Student: Which surface does this minibinder cover on its target, a winged helix-turn-helix domain-containing protein from unclassified Nocardioides?

The target sequence, possibly one domain of the protein, is: MLEVQDIRIDPATRRAWKGGDEVVLSRKEFDLVHALISRAGDIVTRDELMRDVWHTTFWTSSKTIDVHLGWVRRKLGDDSRRPHLITTIRGQGLRFEKEAPATKV

The 75-residue starting binder is: SEEAEAIRLAKLFREWVREVRKSGKVSKDLLEEFEDPRRRLKKIFKKIKNKEGERILKEIEDIINELVRRYKASQ

The two are predicted to dock like this:
Amino acid sequence: MLEVQDIRIDPATRRAWKGGDEVVLSRKEFDLVHALISRAGDIVTRDELMRDVWHTTFWTSSKTIDVHLGWVRRKLGDDSRRPHLITTIRGQGLRFEKEAPATKV
Amino acid sequence: SEEAEAIRLAKLFREWVREVRKSGKVSKDLLEEFEDPRRRLKKIFKKIKNKEGERILKEIEDIINELVRRYKASQ
Repeated sequence: MLEVQDIRIDPATRRAWKGGDEVVLSRKEFDLVHALISRAGDIVTRDELMRDVWHTTFWTSSKTIDVHLGWVRRKLGDDSRRPHLITTIRGQGLRFEKEAPATKV
Repeated sequence: SEEAEAIRLAKLFREWVREVRKSGKVSKDLLEEFEDPRRRLKKIFKKIKNKEGERILKEIEDIINELVRRYKASQ
């Protein structure tokens, strides 16, 4: 069982929750969230995601990451323009945030 | 908006399949990976009846069908 912010996942059952409500994730969506949340606070590179989620070190396109991230954000209520859960770090990768960004106090 | 976000996701998917086509390489696992995004977008654009989204999805499906044909020819 892994929990960061209000997102909880169970790798044994492949189930996920947002704020106590179960969220149905596809296989790749779950694997993407799992790879990120298990390394919360760290940047996970696009190469690492392709290797760990898509199980390949050779690929024709990494845009599969962006497609699946879009659906993950929609399902978890993350705003793609101002995310509080998963941040895109341009030129590097993705980071699951340990705490929501302090944008306004 | 929900409609604008669905269009954005469709455009990302179109870019993805175009890149796969340009590469000249396709696998069964990759073709299977296209199915969930395709089904979801089809359901969304059927519900909201957005002509731009339907057009983009049609292009995606045409490219996927081409890739399926290439994959089968290579077996």

Tutor: It covers a mostly helical face. Binder helices 1 and 2 lie against the target's V67 and W71, with the charged E29, K63 and R74 around them and a loop carrying T60 and S61 alongside. All structures and binding effects here are computed, and none has been checked by experiment. Each variant is compared with the parent sequence, meaning the best design so far.

Student: What does E2L/L12N do?

Tutor: It is predicted to destabilize the complex greatly. In binder helix 1, E2 forms a salt bridge with target R74, and L12 rests against target D66. The variant gives up a charge at one site and a nonpolar side chain at the other, and has no reliable modeled placement. Either change could be responsible.

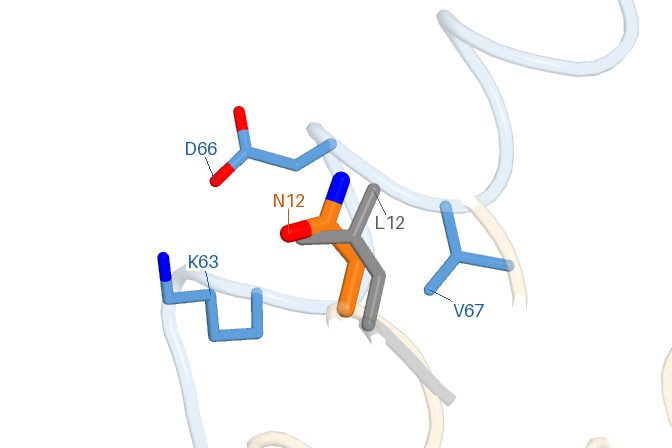
The L12N change is shown near target K63, D66 and V67, with the old side chain gray, the new one orange and target residues blue. Dashes in these pictures mark polar contacts in a single prediction; the text follows the consensus of the predictions, so the two can differ.

Student: What about R38K?

Tutor: Strong destabilization is predicted, and the binder's position becomes uncertain. Yet R38, in binder helix 2, has no consistent contact with the target, and lysine keeps its charge. The contacts don't explain this result.

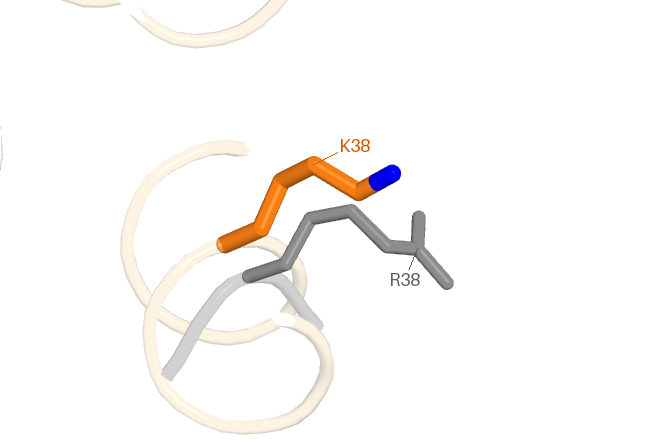
The R38K site has no target residue close enough to draw.

Student: And E2A?

Tutor: This is predicted to destabilize the complex severely, leaving no dependable binding arrangement. Alanine has neither the charge to pair with target R74 nor the length to lie along it as glutamate does. Since the change comes alone, it suggests that this interaction matters.

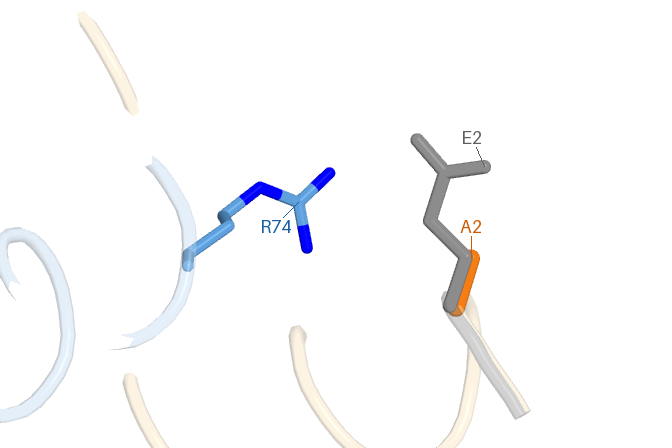
E2A is overlaid on the parent's pose beside target R74.

Student: How does R70K fare?

Tutor: Predicted stability is essentially unchanged, so the parent sequence stays. Position 70 is in binder helix 3, where neither arginine nor lysine steadily engages the target.

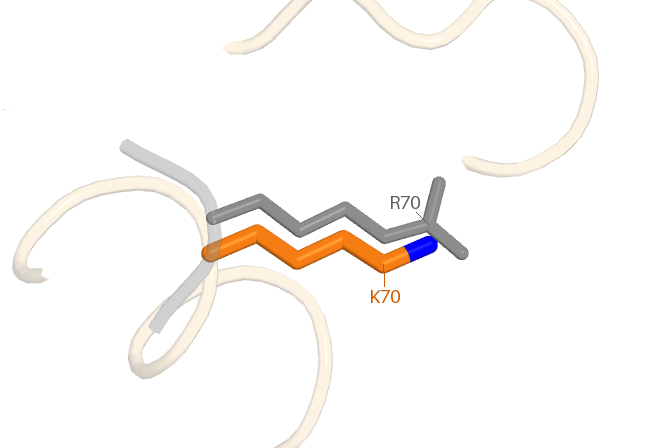
R70K is shown with no target residue within drawing range.

Student: What happens with E15Y?

Tutor: The change is predicted to destabilize the complex by a wide margin. E15, in binder helix 1, makes a salt bridge to target K63, whereas the tyrosine variant cannot be placed reliably. A bulky neutral ring is probably a poor substitute for an acid beside that lysine.

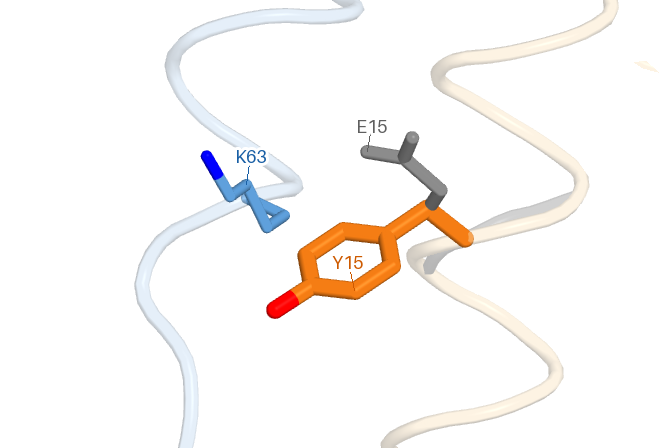
E15Y appears next to target K63.

Student: And E19Y?

Tutor: It is predicted to destabilize the complex. E19, in binder helix 1, hydrogen-bonds to target S61 and pairs with the charge of K63. Tyrosine instead leans on target W59, T60 and S61, while binder S23 loses touch with T60. The ring's new contacts apparently don't repay the lost polar interactions.

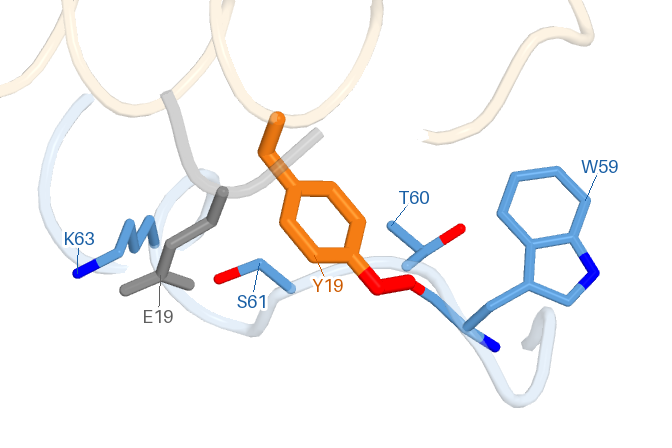
E19Y is shown with target W59, T60, S61 and K63.

Student: What is the effect of L12Y?

Tutor: The complex is predicted to be greatly destabilized. Leucine sits against target D66, but with tyrosine no convincing arrangement emerges. The larger, stiffer side chain may not fit the available space.

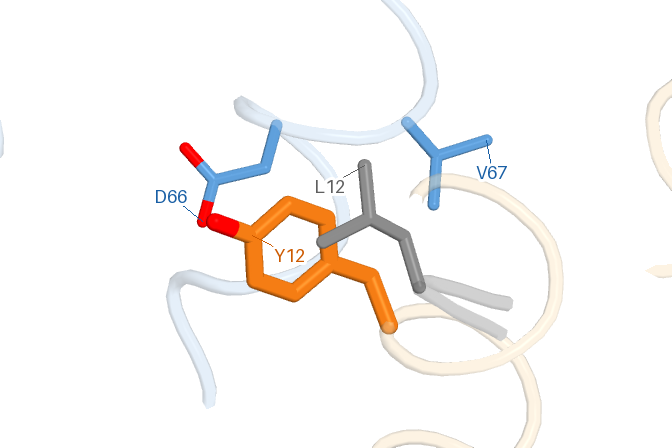
L12Y is drawn beside target D66 and V67.

Student: How about E15D/E33D?

Tutor: This pair is predicted to stabilize the complex, and it becomes the parent sequence. Both acids shorten by one carbon. Binder D15 touches target K63 without the former salt bridge. In helix 2, E33 hydrogen-bonds to target W54 and T64 and lies against H68; D33 keeps the W54 bond and forms a salt bridge with target K28. Binder S23 loses its contact with target T60. The new charge pair may help, but neither change is isolated.

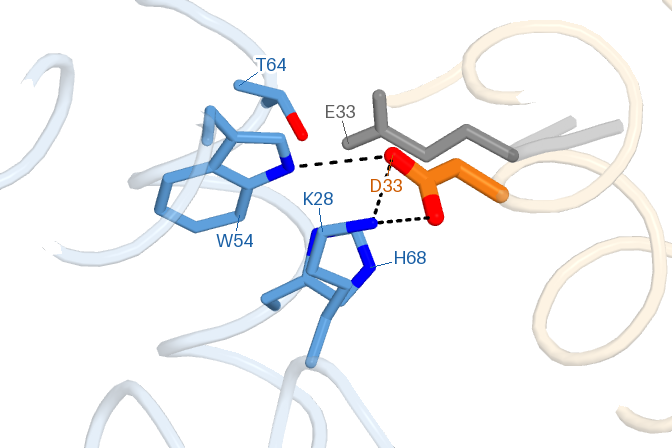
E33D is shown among target K28, W54, T64 and H68.

Student: What comes of L12E/E19D?

Tutor: A large destabilization is predicted. Binder D19 retains the bonds to target S61 and K63, but E12 only grazes D66 and V67. Binder D33 trades target K28 for a hydrogen bond to T64, and binder S23 and K25 gain contact with target T60. Putting an acid beside the acidic D66 is a plausible cost, though shortening position 19 could also contribute.

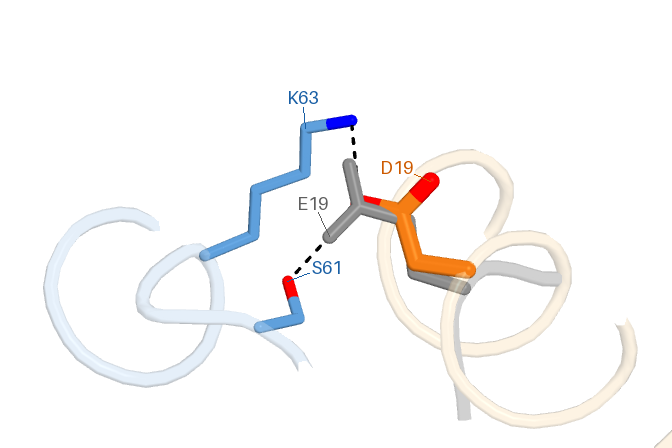
E19D appears with target S61 and K63.

Student: What does W16R do?

Tutor: It is predicted to destabilize the complex sharply. W16, in binder helix 1, spreads its ring across target K63, T64, V67 and H68. With arginine, the binder has no trustworthy placement. Losing that broad surface probably hurts, and a positive charge near K63 may add to the cost.

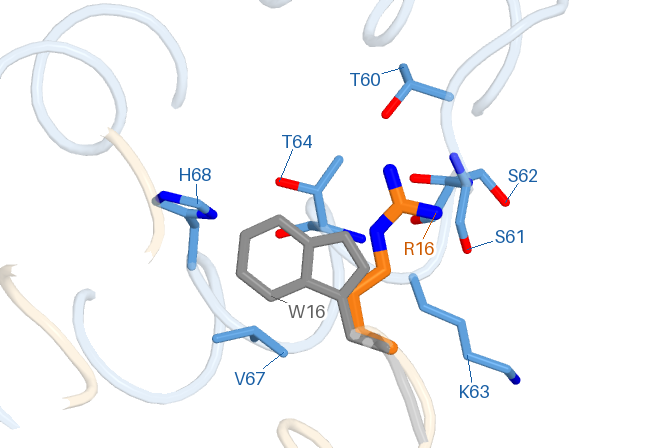
W16R is overlaid on the parent's pose, with target residues including K63, T64, V67 and H68.

Student: And E19N/D29E?

Tutor: Together they are predicted to destabilize the complex greatly. Binder N19 still touches target K63, but loses both that salt bridge and the hydrogen bond to S61. In binder helix 2, D29 pairs with target R27 and K28, whereas E29 finds no lasting partner despite having the same charge. Binder D33 also loses its salt bridge to K28. The cost can't be assigned to one change.

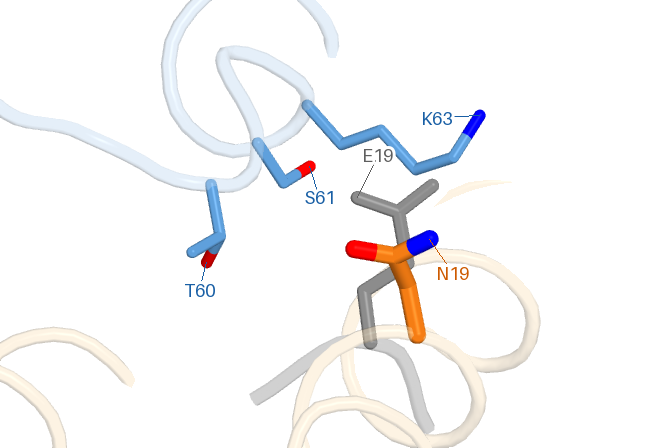
E19N is drawn near target T60, S61 and K63.

Student: How does E2M turn out?

Tutor: The prediction is that it destabilizes the complex. Methionine lies against target R74 but cannot form glutamate's salt bridge. Taken with the alanine variant, this suggests that position 2 needs the negative charge, and that contact alone is insufficient.

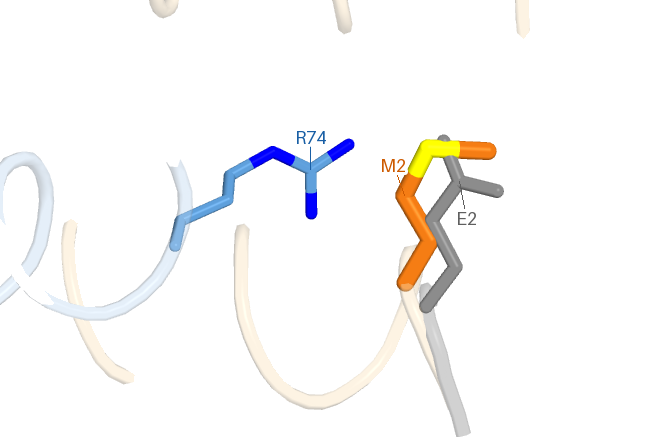
E2M is shown beside target R74.

Student: What about F13M?

Tutor: It is predicted to stabilize the complex and joins the parent sequence. Both side chains, in binder helix 1, only brush target V67. The differences lie elsewhere: binder S23 and K25 now meet target T60, and binder D33 gains a hydrogen bond to target T64 while losing its K28 salt bridge. Flexible methionine may let the helices settle differently, but similar shifts accompany L12E/E19D, so they don't explain the gain by themselves.

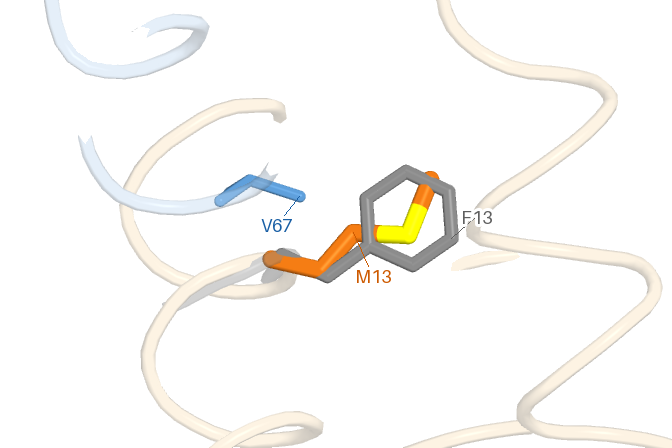
F13M appears with target V67.

Student: What happens with D33L/P37K?

Tutor: That variant is predicted to destabilize the complex severely, and its binding arrangement is unresolved. In the parent's helix 2, D33 hydrogen-bonds to target W54, T64 and H68, and P37 nestles against V67. Leucine's side chain can't make those bonds, and lysine brings length and charge to a nonpolar contact. Either could be costly.

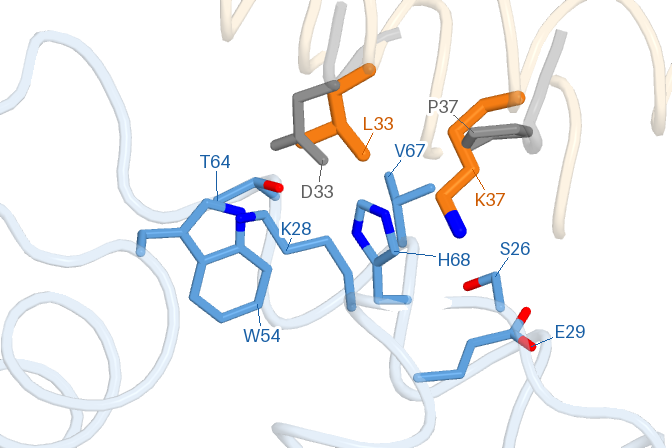
D33L/P37K is overlaid on the parent's pose, with target residues including W54, T64, V67 and H68.

Student: And W16S?

Tutor: Major destabilization is predicted. Of tryptophan's contacts with target K63, T64, V67 and H68, serine keeps only K63. Binder D15 also loses touch with K63, and a new salt bridge from binder D29 to target R27 evidently doesn't compensate. As with arginine, the missing aromatic surface is the likely problem.

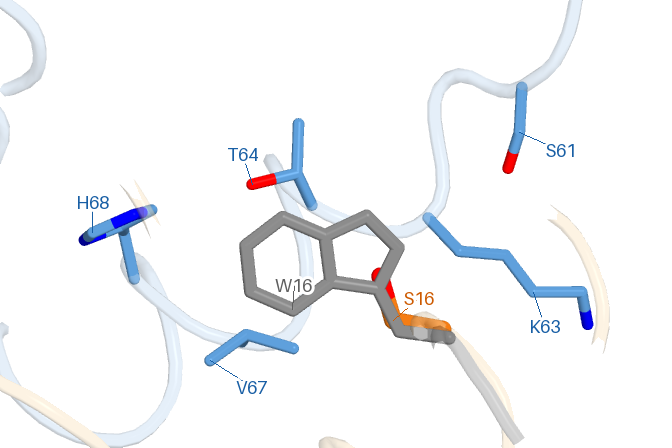
W16S is shown with target S61, K63, T64, V67 and H68.

Student: What does R38K do in the current parent sequence?

Tutor: Here it is predicted to leave stability about the same, and it isn't kept. Neither residue holds a contact with the target. The same change is strongly unfavorable in the starting design, which may reflect the surrounding sequence or uncertainty in the predictions.

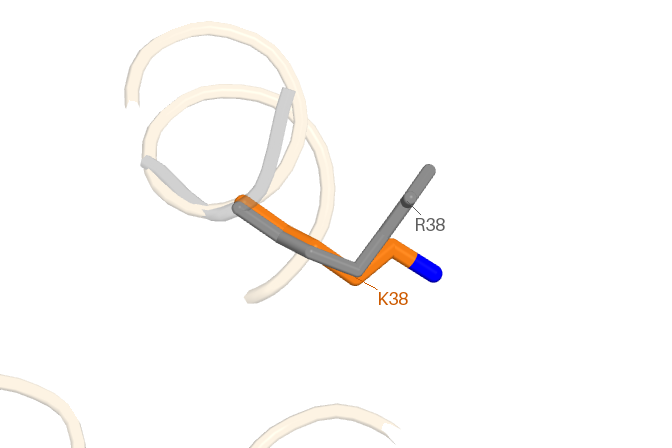
R38K is drawn without any nearby target residue.

Student: How about K42R?

Tutor: No appreciable change in stability is predicted, and the parent sequence stands. This swap in binder helix 2 preserves the positive charge, and neither side chain has a regular partner on the target.

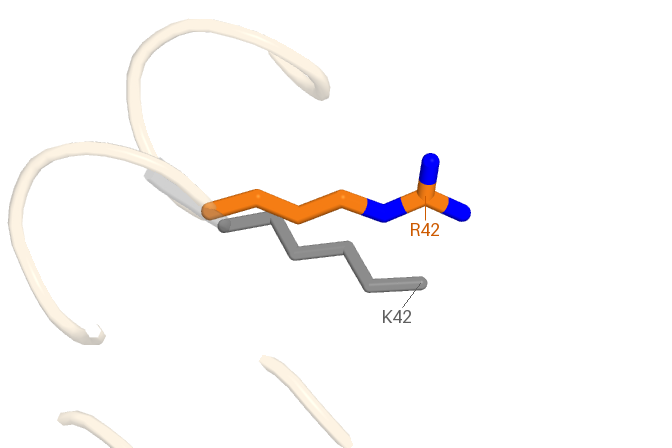
The K42R site has no target residue near enough to show.

Student: And R40Q?

Tutor: This change is predicted to stabilize the complex and is carried forward. R40, in binder helix 2, makes a salt bridge with target E29 and rests on W71, but sits close to the positive K75. Glutamine keeps the W71 contact and hydrogen-bonds to both E29 and K75. Its neutral amide can donate and accept hydrogen bonds, so it probably suits this mixed-charge patch while relieving repulsion.

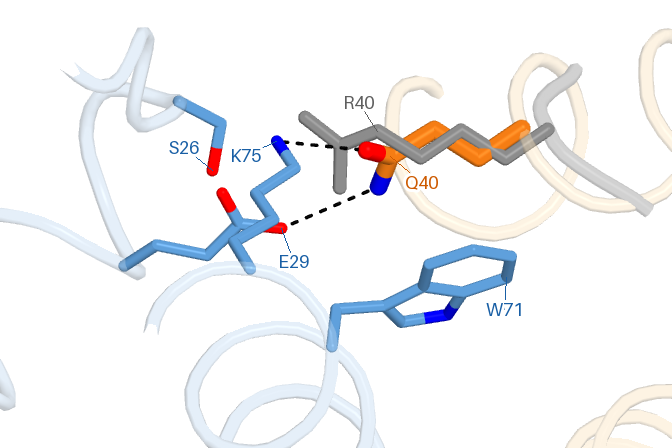
R40Q is shown among target S26, E29, W71 and K75.

Student: Which design is best overall?

Tutor: The one carrying F13M/E15D/E33D/R40Q. Its complex is predicted to be far more stable than the starting one, and its interface is modeled with confidence.

Its sequence is: SEEAEAIRLAKLMRDWVREVRKSGKVSKDLLEDFEDPRRQLKKIFKKIKNKEGERILKEIEDIINELVRRYKASQ

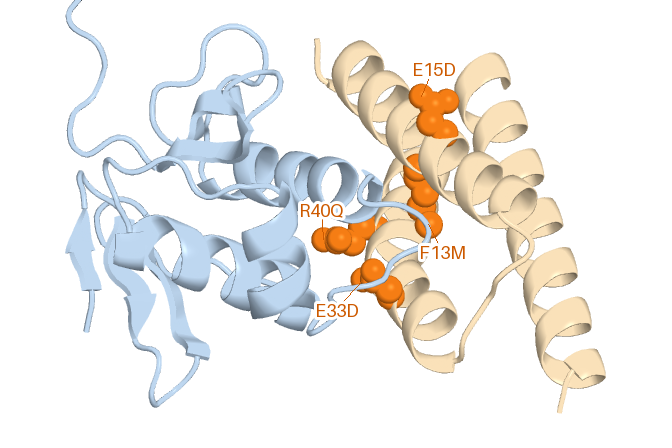
The whole final complex has the target in pale blue and the binder in pale orange, with side chains that differ from the start as orange spheres.

Student: So what does this target want from a binder?

Tutor: The predictions favor a nonpolar center with well-matched polar groups around it. Binder W16 supplies a broad aromatic surface over target K63, T64 and V67. Binder L9, L41 and I44 gather around target W71, although no variant probes them.

Along binder helix 1, they favor glutamate at position 2 for target R74, and glutamate at 19 for target S61 and K63. Leucine is preferred at 12 and methionine at 13, perhaps for how they seat the helix. Aspartates at 15 and 33 are favored as a pair, the first touching target K63 and the second hydrogen-bonding to target W54, T64 and H68. At binder position 40, a neutral amide suits the space between target E29 and K75.

They argue against removing the charge at binder position 2, replacing W16 with a small or charged residue, or putting tyrosine at 12, 15 or 19. Keeping the polar D33 together with the compact P37 also looks prudent, as does keeping positive charge away from target K75.